Client: The target is the tail assembly protein, with this sequence: MIVTVQHLHTVPTWTTRQGYCHGRAREFFRRHGLDWMAFLQNGIEADLLIATGDALALKLVEHARQEVADGR

The starting antibody Fv is: VH: QVQLVQSGAEVKKPGASVKVSCKASGYTFTGDLINWVRQAPRQGLEWMGMILPKHNYTYYAQKFKDRVTMTRDTSTSTVYMELSSLRSEDTAVYYCARRWYSIYYIRIDYWGQGTLVTVSS VL: DIVMTQTPLSLSVTPGQPASISCRSSESLSDELGKNRLYWYLHKPGQPPQLLIYLASNRFSGVPDRFSGSGSGTDFTLKISRVEAEDVGVYYCMQLLTTPYTFGGGTKVEIK

Structure prediction before any mutation:
Amino acid sequence: MIVTVQHLHTVPTWTTRQGYCHGRAREFFRRHGLDWMAFLQNGIEADLLIATGDALALKLVEHARQEVADGR
Amino acid sequence: QVQLVQSGAEVKKPGASVKVSCKASGYTFTGDLINWVRQAPRQGLEWMGMILPKHNYTYYAQKFKDRVTMTRDTSTSTVYMELSSLRSEDTAVYYCARRWYSIYYIRIDYWGQGTLVTVSS
Amino acid sequence: DIVMTQTPLSLSVTPGQPASISCRSSESLSDELGKNRLYWYLHKPGQPPQLLIYLASNRFSGVPDRFSGSGSGTDFTLKISRVEAEDVGVYYCMQLLTTPYTFGGGTKVEIK
Repeated sequence: MIVTVQHLHTVPTWTTRQGYCHGRAREFFRRHGLDWMAFLQNGIEADLLIATGDALALKLVEHARQEVADGR
Repeated sequence: QVQLVQSGAEVKKPGASVKVSCKASGYTFTGDLINWVRQAPRQGLEWMGMILPKHNYTYYAQKFKDRVTMTRDTSTSTVYMELSSLRSEDTAVYYCARRWYSIYYIRIDYWGQGTLVTVSS
Repeated sequence: DIVMTQTPLSLSVTPGQPASISCRSSESLSDELGKNRLYWYLHKPGQPPQLLIYLASNRFSGVPDRFSGSGSGTDFTLKISRVEAEDVGVYYCMQLLTTPYTFGGGTKVEIK
């Protein structure tokens, strides 16, 4: 399953705004050796986000699974 | 049933390298992570890093980053951990262990039998 | 790095009596999915570590119900309701919240 930038923009947060901050997401990708530019262009395999074990990455994967199940 | 079988014990001199193998069976090899953990004599457990074989994704603990390399061979369902520039402090039992691939129930559940690496002059 | 502190360092228990082991973390282990990323292992001499409890309170497959885990945030407890001879070994807590994954220093459990 591919997790996309659109999933990043729509993930529920603790605020009324949706989505994760691009600056923080880019730093997360850098810390874990993940390709930020490839993600922006093509998305990323959910497996790689799950491999990081990071709770916010796992929440994004959960959101993406729900979106795909809903046809989005 | 998940099984991780490691290569046998090794004796090395300081400055050498060691490569320990871990052969997986009983699950989809490429679907879960393999972690490497060691225990030196009279010491606790120390996590070294992990590999996701499907994508050849590796993440190394900072302490080992410059000396450890983890690789895989999907045709034999085997991962390898190579530790270079060995010192006497690297004498330990080295374990591979599977991290179950789930966002809901993350756990490191099955461990290999361990490989004793002894570094002595 | 998250520091994991176990107490006591060792425990000598009469067979059939309860045992309790504490693990404290330097940071909260509660994740954004509502899980506490705390794990308990038993390491017997000559064997690999065995998973007992995952996500603070769930018994792993095949683990006897005399083992229970509890706690949240930074404070966690492993309890053995009636210690048996086969329970001898070193118990470790471990966190899987952030890399590097870290273990407590261990608690040696002996029969007296």

Consultant: Every structure and every shift in binding discussed here is a computed prediction, unconfirmed by measurement.

Client: Numbering each chain sequentially, what does light-chain L33Q+R37Y do?

Consultant: It ranks lower, so the starting design remains the parent sequence. Light-chain Leu33 rests against target Leu58 and Lys59, while light-chain Arg37 hydrogen-bonds to the backbone of target Gly53. The mutant has no reliable pose. Losing either the nonpolar contact or the hydrogen bond could matter, but this pair cannot separate the two.

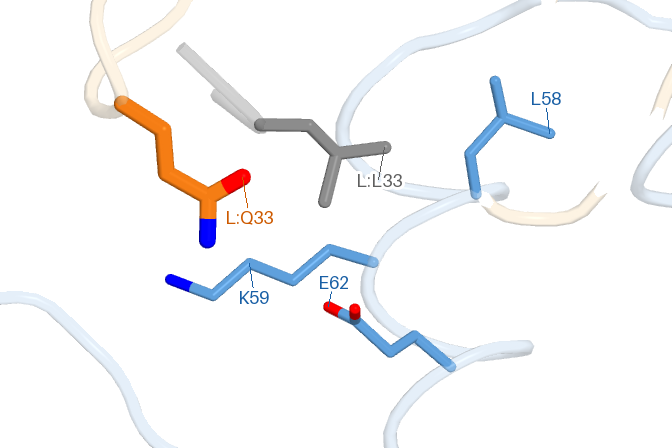
Light-chain L33Q is overlaid on the parent pose near target Leu58, Lys59 and Glu62, with the old side chain gray, the new one orange and target residues blue. Each close-up shows one of several predicted models, with close polar atoms joined by dashes; the text counts only contacts that most of the models share.

Client: What about light-chain T99M?

Consultant: Predicted affinity rises, and this becomes the parent sequence. The threonine in CDR-L3 has no consistent contact with the target, whereas methionine reaches target Thr52. Heavy-chain Met50 also settles against target Ala51. The longer, flexible side chain probably fills space that threonine leaves open.

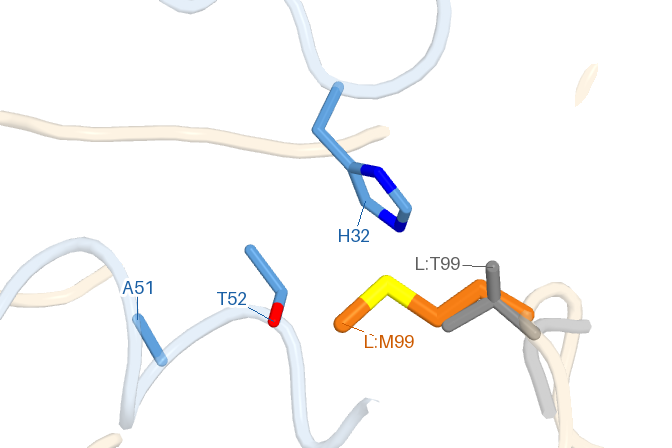
Light-chain T99M is shown with target His32, Ala51 and Thr52.

Client: How does heavy-chain L33H fare?

Consultant: It comes out far behind in the prediction and is dropped. This CDR-H1 leucine lies against target Ala51, and with histidine the complex cannot be placed with confidence. A polar ring is likely a poor partner for alanine's small methyl group.

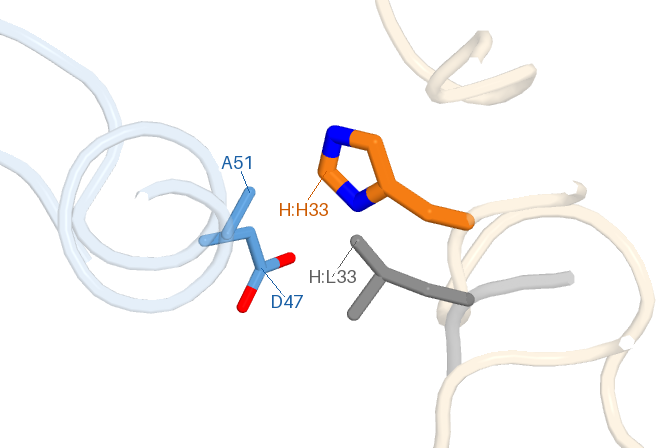
Heavy-chain L33H is shown beside target Asp47 and Ala51.

Client: And heavy-chain L52D + light-chain L33Y?

Consultant: The pair is predicted to be very damaging, so the parent sequence stays. Heavy-chain Leu52 in CDR-H2 covers target Asp47 and Ala51, and light-chain Leu33 meets target Leu58 and Lys59. No dependable pose emerges for the mutant. The new aspartate could repel target Asp47, and tyrosine could crowd its neighbors, but neither mutation can be blamed alone.

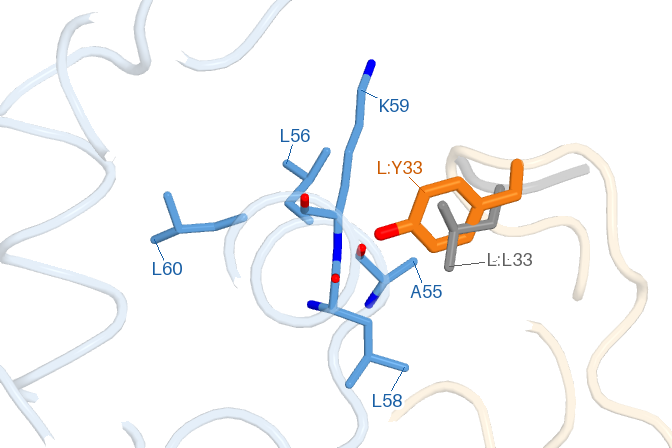
Light-chain L33Y is overlaid on the parent pose near target Ala55, Leu56, Leu58, Lys59 and Leu60.

Client: What happens with heavy-chain R99F?

Consultant: Predicted affinity falls sharply, and arginine is kept. From CDR-H3, it hydrogen-bonds to the backbone of target Ile50 and Ala51 and also leans on that alanine. The phenylalanine mutant has no trustworthy pose. Its ring offers bulk but cannot donate hydrogen bonds to backbone carbonyls, which may explain the loss.

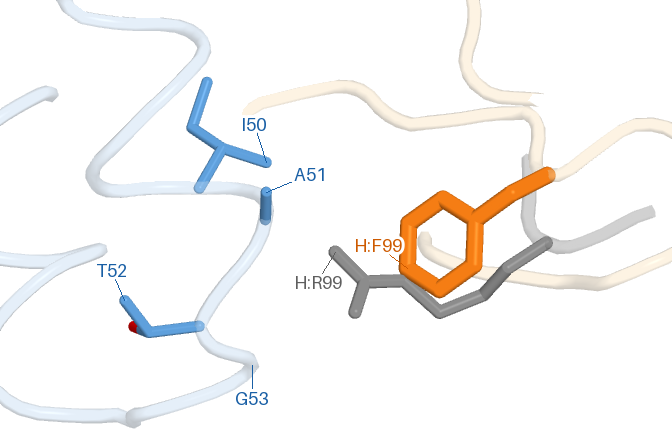
Heavy-chain R99F is shown with target Ile50, Ala51, Thr52 and Gly53.

Client: How about light-chain D31Y?

Consultant: It ranks about level and is not adopted. The CDR-L1 aspartate sits against target Ala55, which tyrosine only grazes. Light-chain Glu32 gains a salt bridge to target Lys59 but leaves target Ala55 and Leu56, and light-chain Leu33 loses target Leu58. The gain and losses may roughly cancel.

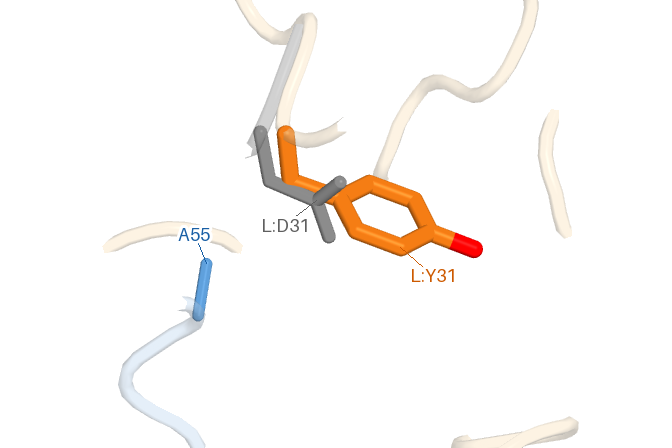
Light-chain D31Y appears next to target Ala55.

Client: What do the predictions say about light-chain S30L+T98E?

Consultant: The pair is expected to help, and both mutations enter the parent sequence. Neither position 30 in CDR-L1 nor position 98 in CDR-L3 holds a steady target contact, before or after. Elsewhere, heavy-chain Tyr101 stops resting on target Asp47. The contacts do not explain the gain, and neither mutation can take the credit alone.

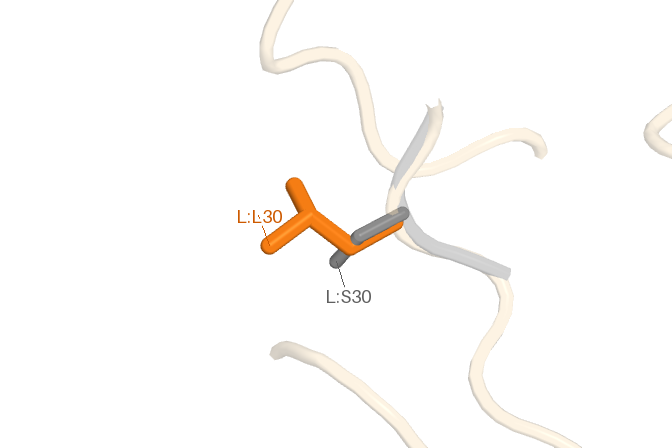
Light-chain S30L is shown with no target residue near enough to draw.

Client: Where does heavy-chain L52H land?

Consultant: It ranks far lower, so leucine stays. In the parent sequence it fits against target Asp47, Leu48 and Ala51, while the histidine mutant cannot be positioned reliably. This single mutation suggests that the patch prefers an aliphatic side chain to a flat, polar ring.

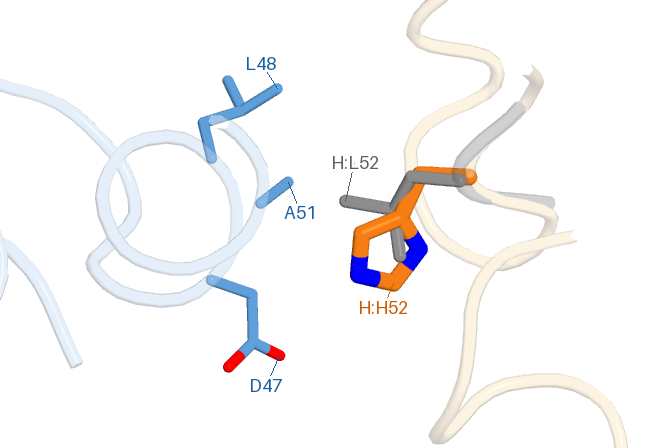
Heavy-chain L52H is shown among target Asp47, Leu48 and Ala51.

Client: And heavy-chain R99Q?

Consultant: It is expected to hurt badly and is set aside. Arginine's hydrogen bonds to the backbone of target Ile50 and Ala51 disappear, and glutamine finds no lasting contact, although heavy-chain Tyr101 regains target Asp47. Glutamine can donate hydrogen bonds, but it is shorter and uncharged, so reach or charge probably matters.

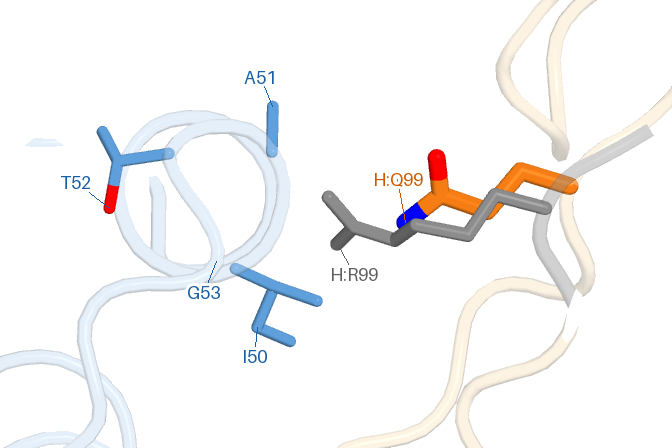
Heavy-chain R99Q is shown alongside target Ile50 through Gly53.

Client: What does heavy-chain L33V do?

Consultant: It comes out far ahead in the prediction and becomes the parent sequence. Valine touches target Ala51 just as leucine does, and the differences lie elsewhere. Heavy-chain Tyr101 and Tyr104 both gain contact with target Leu58, and that Tyr101 hydrogen-bonds to target Glu62. Meanwhile, heavy-chain Ile103 leaves target Ile50 and Leu58, and heavy-chain His55 loses its hydrogen bond to target Asp47. A smaller side chain that is still nonpolar may let the CDR-H3 tyrosines seat better against the target helix.

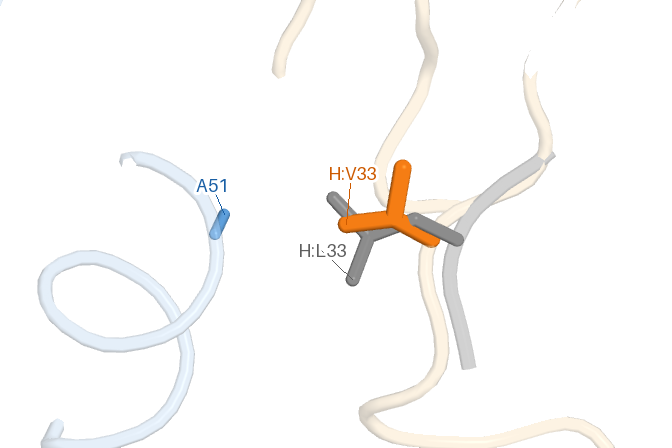
Heavy-chain L33V is shown next to target Ala51.

Client: How does heavy-chain R99Q behave in this new parent sequence?

Consultant: Predicted affinity again falls steeply, and arginine remains. Glutamine replaces none of the bonds to target Ile50 and Ala51. Heavy-chain Tyr101 and Tyr104 lose target Leu58, the hydrogen bond to target Glu62 passes from the first tyrosine to the second, and heavy-chain Ile103 meets target Val61 and Glu62. The arginine may therefore also help position its loop.

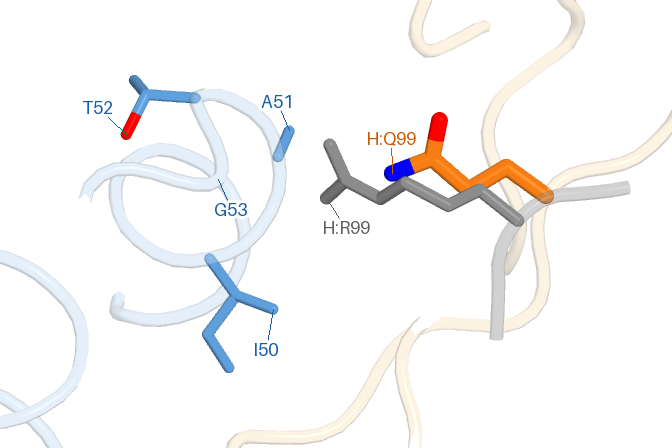
Heavy-chain R99Q is drawn with target Ile50, Ala51, Thr52 and Gly53.

Client: What about heavy-chain Y101W + light-chain M99H?

Consultant: This mutant ranks much lower and is not kept. Tryptophan preserves the contacts with target Ile50 and Leu58 but lacks tyrosine's hydrogen bond to target Glu62. Histidine only brushes target His32, Ala51 and Thr52, where methionine rests firmly on that threonine. Heavy-chain Tyr104 also loses target Leu58. The missing hydroxyl, the looser packing or both could be responsible.

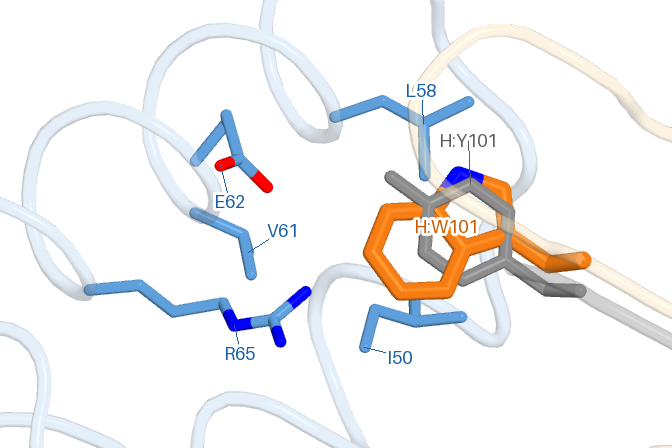
Heavy-chain Y101W is shown with target Ile50, Leu58, Val61, Glu62 and Arg65.

Client: And light-chain L33I?

Consultant: It is predicted to be tolerated, with no real gain, so the parent sequence is unchanged. Leucine now contacts target Ala55 and Lys59, and isoleucine keeps only the alanine. The lysine contact seems to add little when a similar nonpolar side chain fills the position.

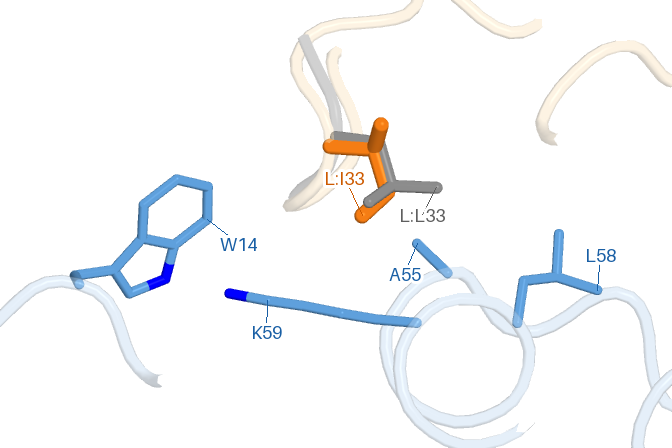
Light-chain L33I appears with target Trp14, Ala55, Leu58 and Lys59.

Client: What comes of heavy-chain R99M?

Consultant: It is predicted to be severely damaging and is discarded. In place of a complex with arginine bonded to the backbone of target Ile50 and Ala51, there is no convincing pose. Methionine is long and flexible but has no guanidinium group, which suggests that imitating arginine's stalk is not enough.

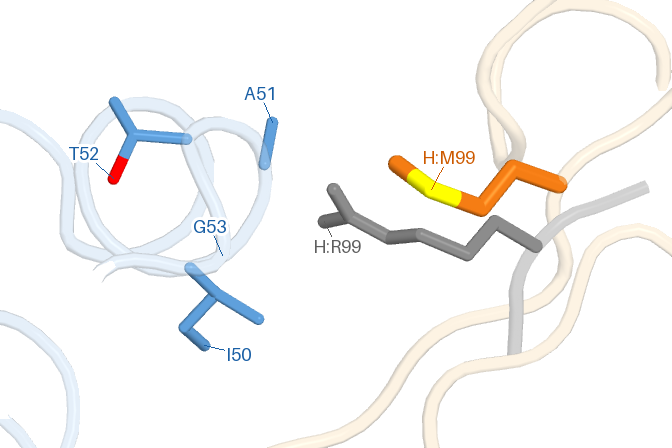
Heavy-chain R99M is shown near target Ile50 through Gly53.

Client: How does light-chain R37V compare?

Consultant: It comes out well behind in the prediction, a large loss, so this arginine stays too. Its hydrogen bond from CDR-L1 to the backbone of target Gly53 is gone, and valine makes no stable contact. Heavy-chain Tyr101 also loses its bond to target Glu62, and heavy-chain Tyr104 leaves target Leu58 and Lys59. A short nonpolar side chain apparently cannot replace an anchor that may steady the neighboring interface.

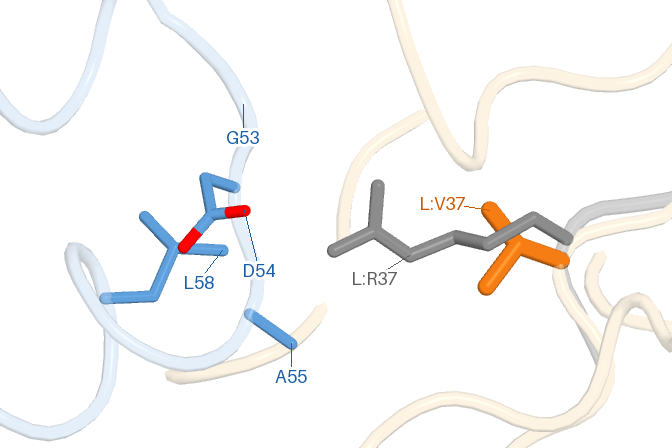
Light-chain R37V is shown with target Gly53, Asp54, Ala55 and Leu58.

Client: What about heavy-chain I103T?

Consultant: Predicted affinity hardly moves, and isoleucine is retained. In this parent sequence the CDR-H3 residue only skims target Glu62, and threonine does the same. With so little contact, a smaller and more polar side chain probably costs little.

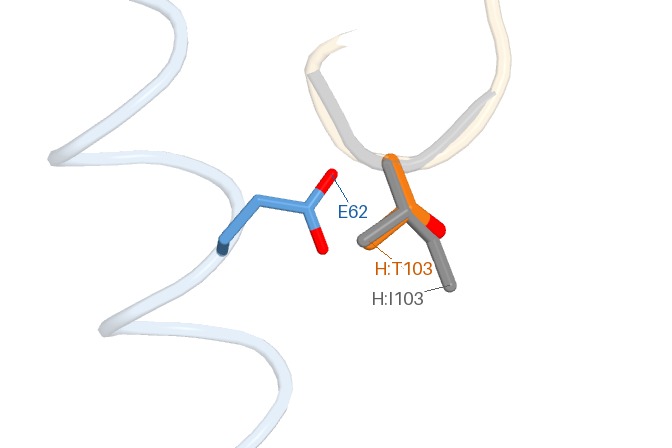
Heavy-chain I103T appears beside target Glu62.

Client: And light-chain Y101W?

Consultant: It is expected to hurt greatly and is not carried forward. Tyrosine and tryptophan at this CDR-L3 position both make only glancing contact with target Thr52. However, heavy-chain Tyr101 loses target Leu58 and Glu62, heavy-chain Tyr104 loses target Leu58, and heavy-chain Ile103 moves onto target Ile50, Leu58 and Glu62. The larger ring may act indirectly, by disturbing how CDR-H3 sits.

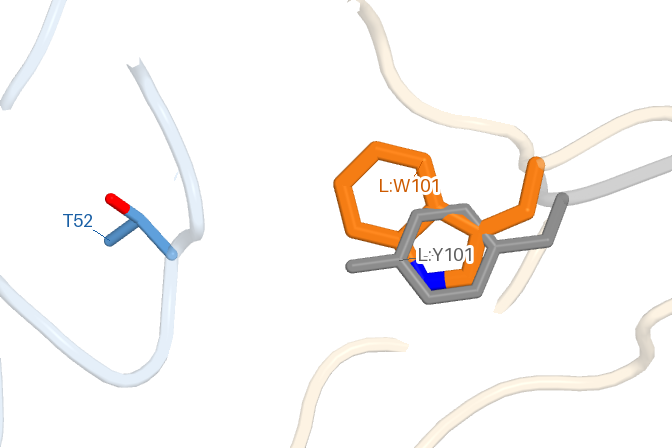
Light-chain Y101W is shown near target Thr52.

Client: What does light-chain E32L do?

Consultant: It ranks about the same, so glutamate stays. Either side chain lies against target Leu56 from CDR-L1. The contact probably relies on side-chain carbons, with little need for the charge.

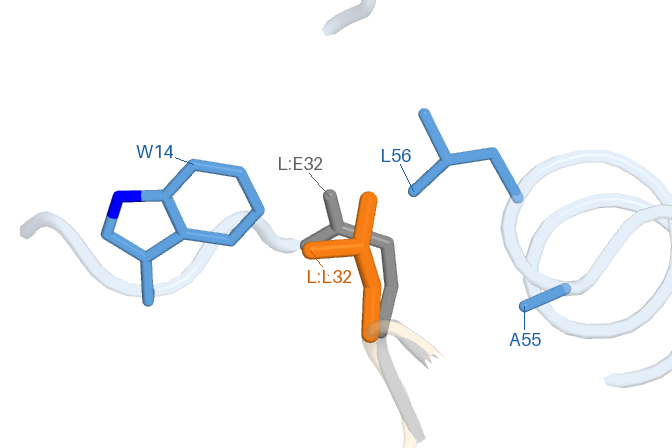
Light-chain E32L is shown with target Trp14, Ala55 and Leu56.

Client: Which design ranks highest overall?

Consultant: The one carrying heavy-chain L33V and light-chain S30L+T98E+T99M. Its predicted affinity is far above that of the starting design, and its interface is modelled with confidence. Its sequence is: VH: QVQLVQSGAEVKKPGASVKVSCKASGYTFTGDVINWVRQAPRQGLEWMGMILPKHNYTYYAQKFKDRVTMTRDTSTSTVYMELSSLRSEDTAVYYCARRWYSIYYIRIDYWGQGTLVTVSS VL: DIVMTQTPLSLSVTPGQPASISCRSSESLLDELGKNRLYWYLHKPGQPPQLLIYLASNRFSGVPDRFSGSGSGTDFTLKISRVEAEDVGVYYCMQLLEMPYTFGGGTKVEIK

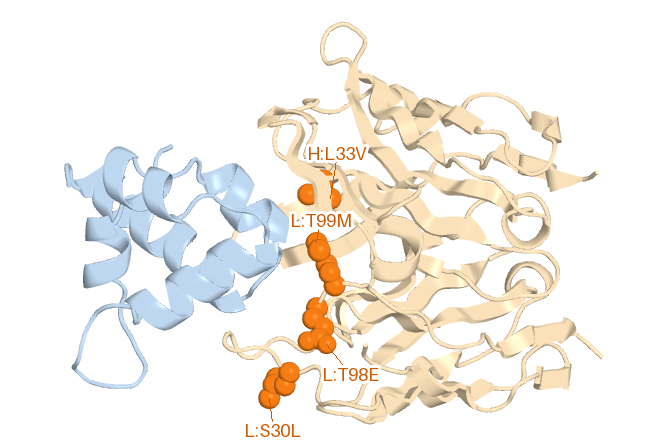
The whole final complex is shown with the target pale blue, the binder pale orange and the side chains that differ from the start as orange spheres.

Client: So what does this target want from a binder?

Consultant: The predictions favor two arginines that hydrogen-bond to the target backbone: heavy-chain Arg99 to target Ile50 and Ala51, and light-chain Arg37 to target Gly53. Around target Ala51 and Thr52 they favor nonpolar side chains of suitable size, namely a compact valine at heavy-chain 33, leucine at heavy-chain 52 and methionine at light-chain 99. The highest-ranked design also lays heavy-chain Tyr101 and Tyr104 against target Leu58, with the former hydrogen-bonded to target Glu62.

Heavy-chain Lys54 forms a salt bridge with target Asp47, and heavy-chain Tyr57 bonds to the backbone of target His32, though no mutant tests either. Light-chain Leu30 and Glu98 are favored as a pair, for reasons the contacts leave open. Light-chain 31, 32 and 33 and heavy-chain 103 each tolerate the one substitution tried alone there.

The predictions argue against replacing either arginine, putting histidine at heavy-chain 33 or 52, or enlarging light-chain Tyr101 to tryptophan.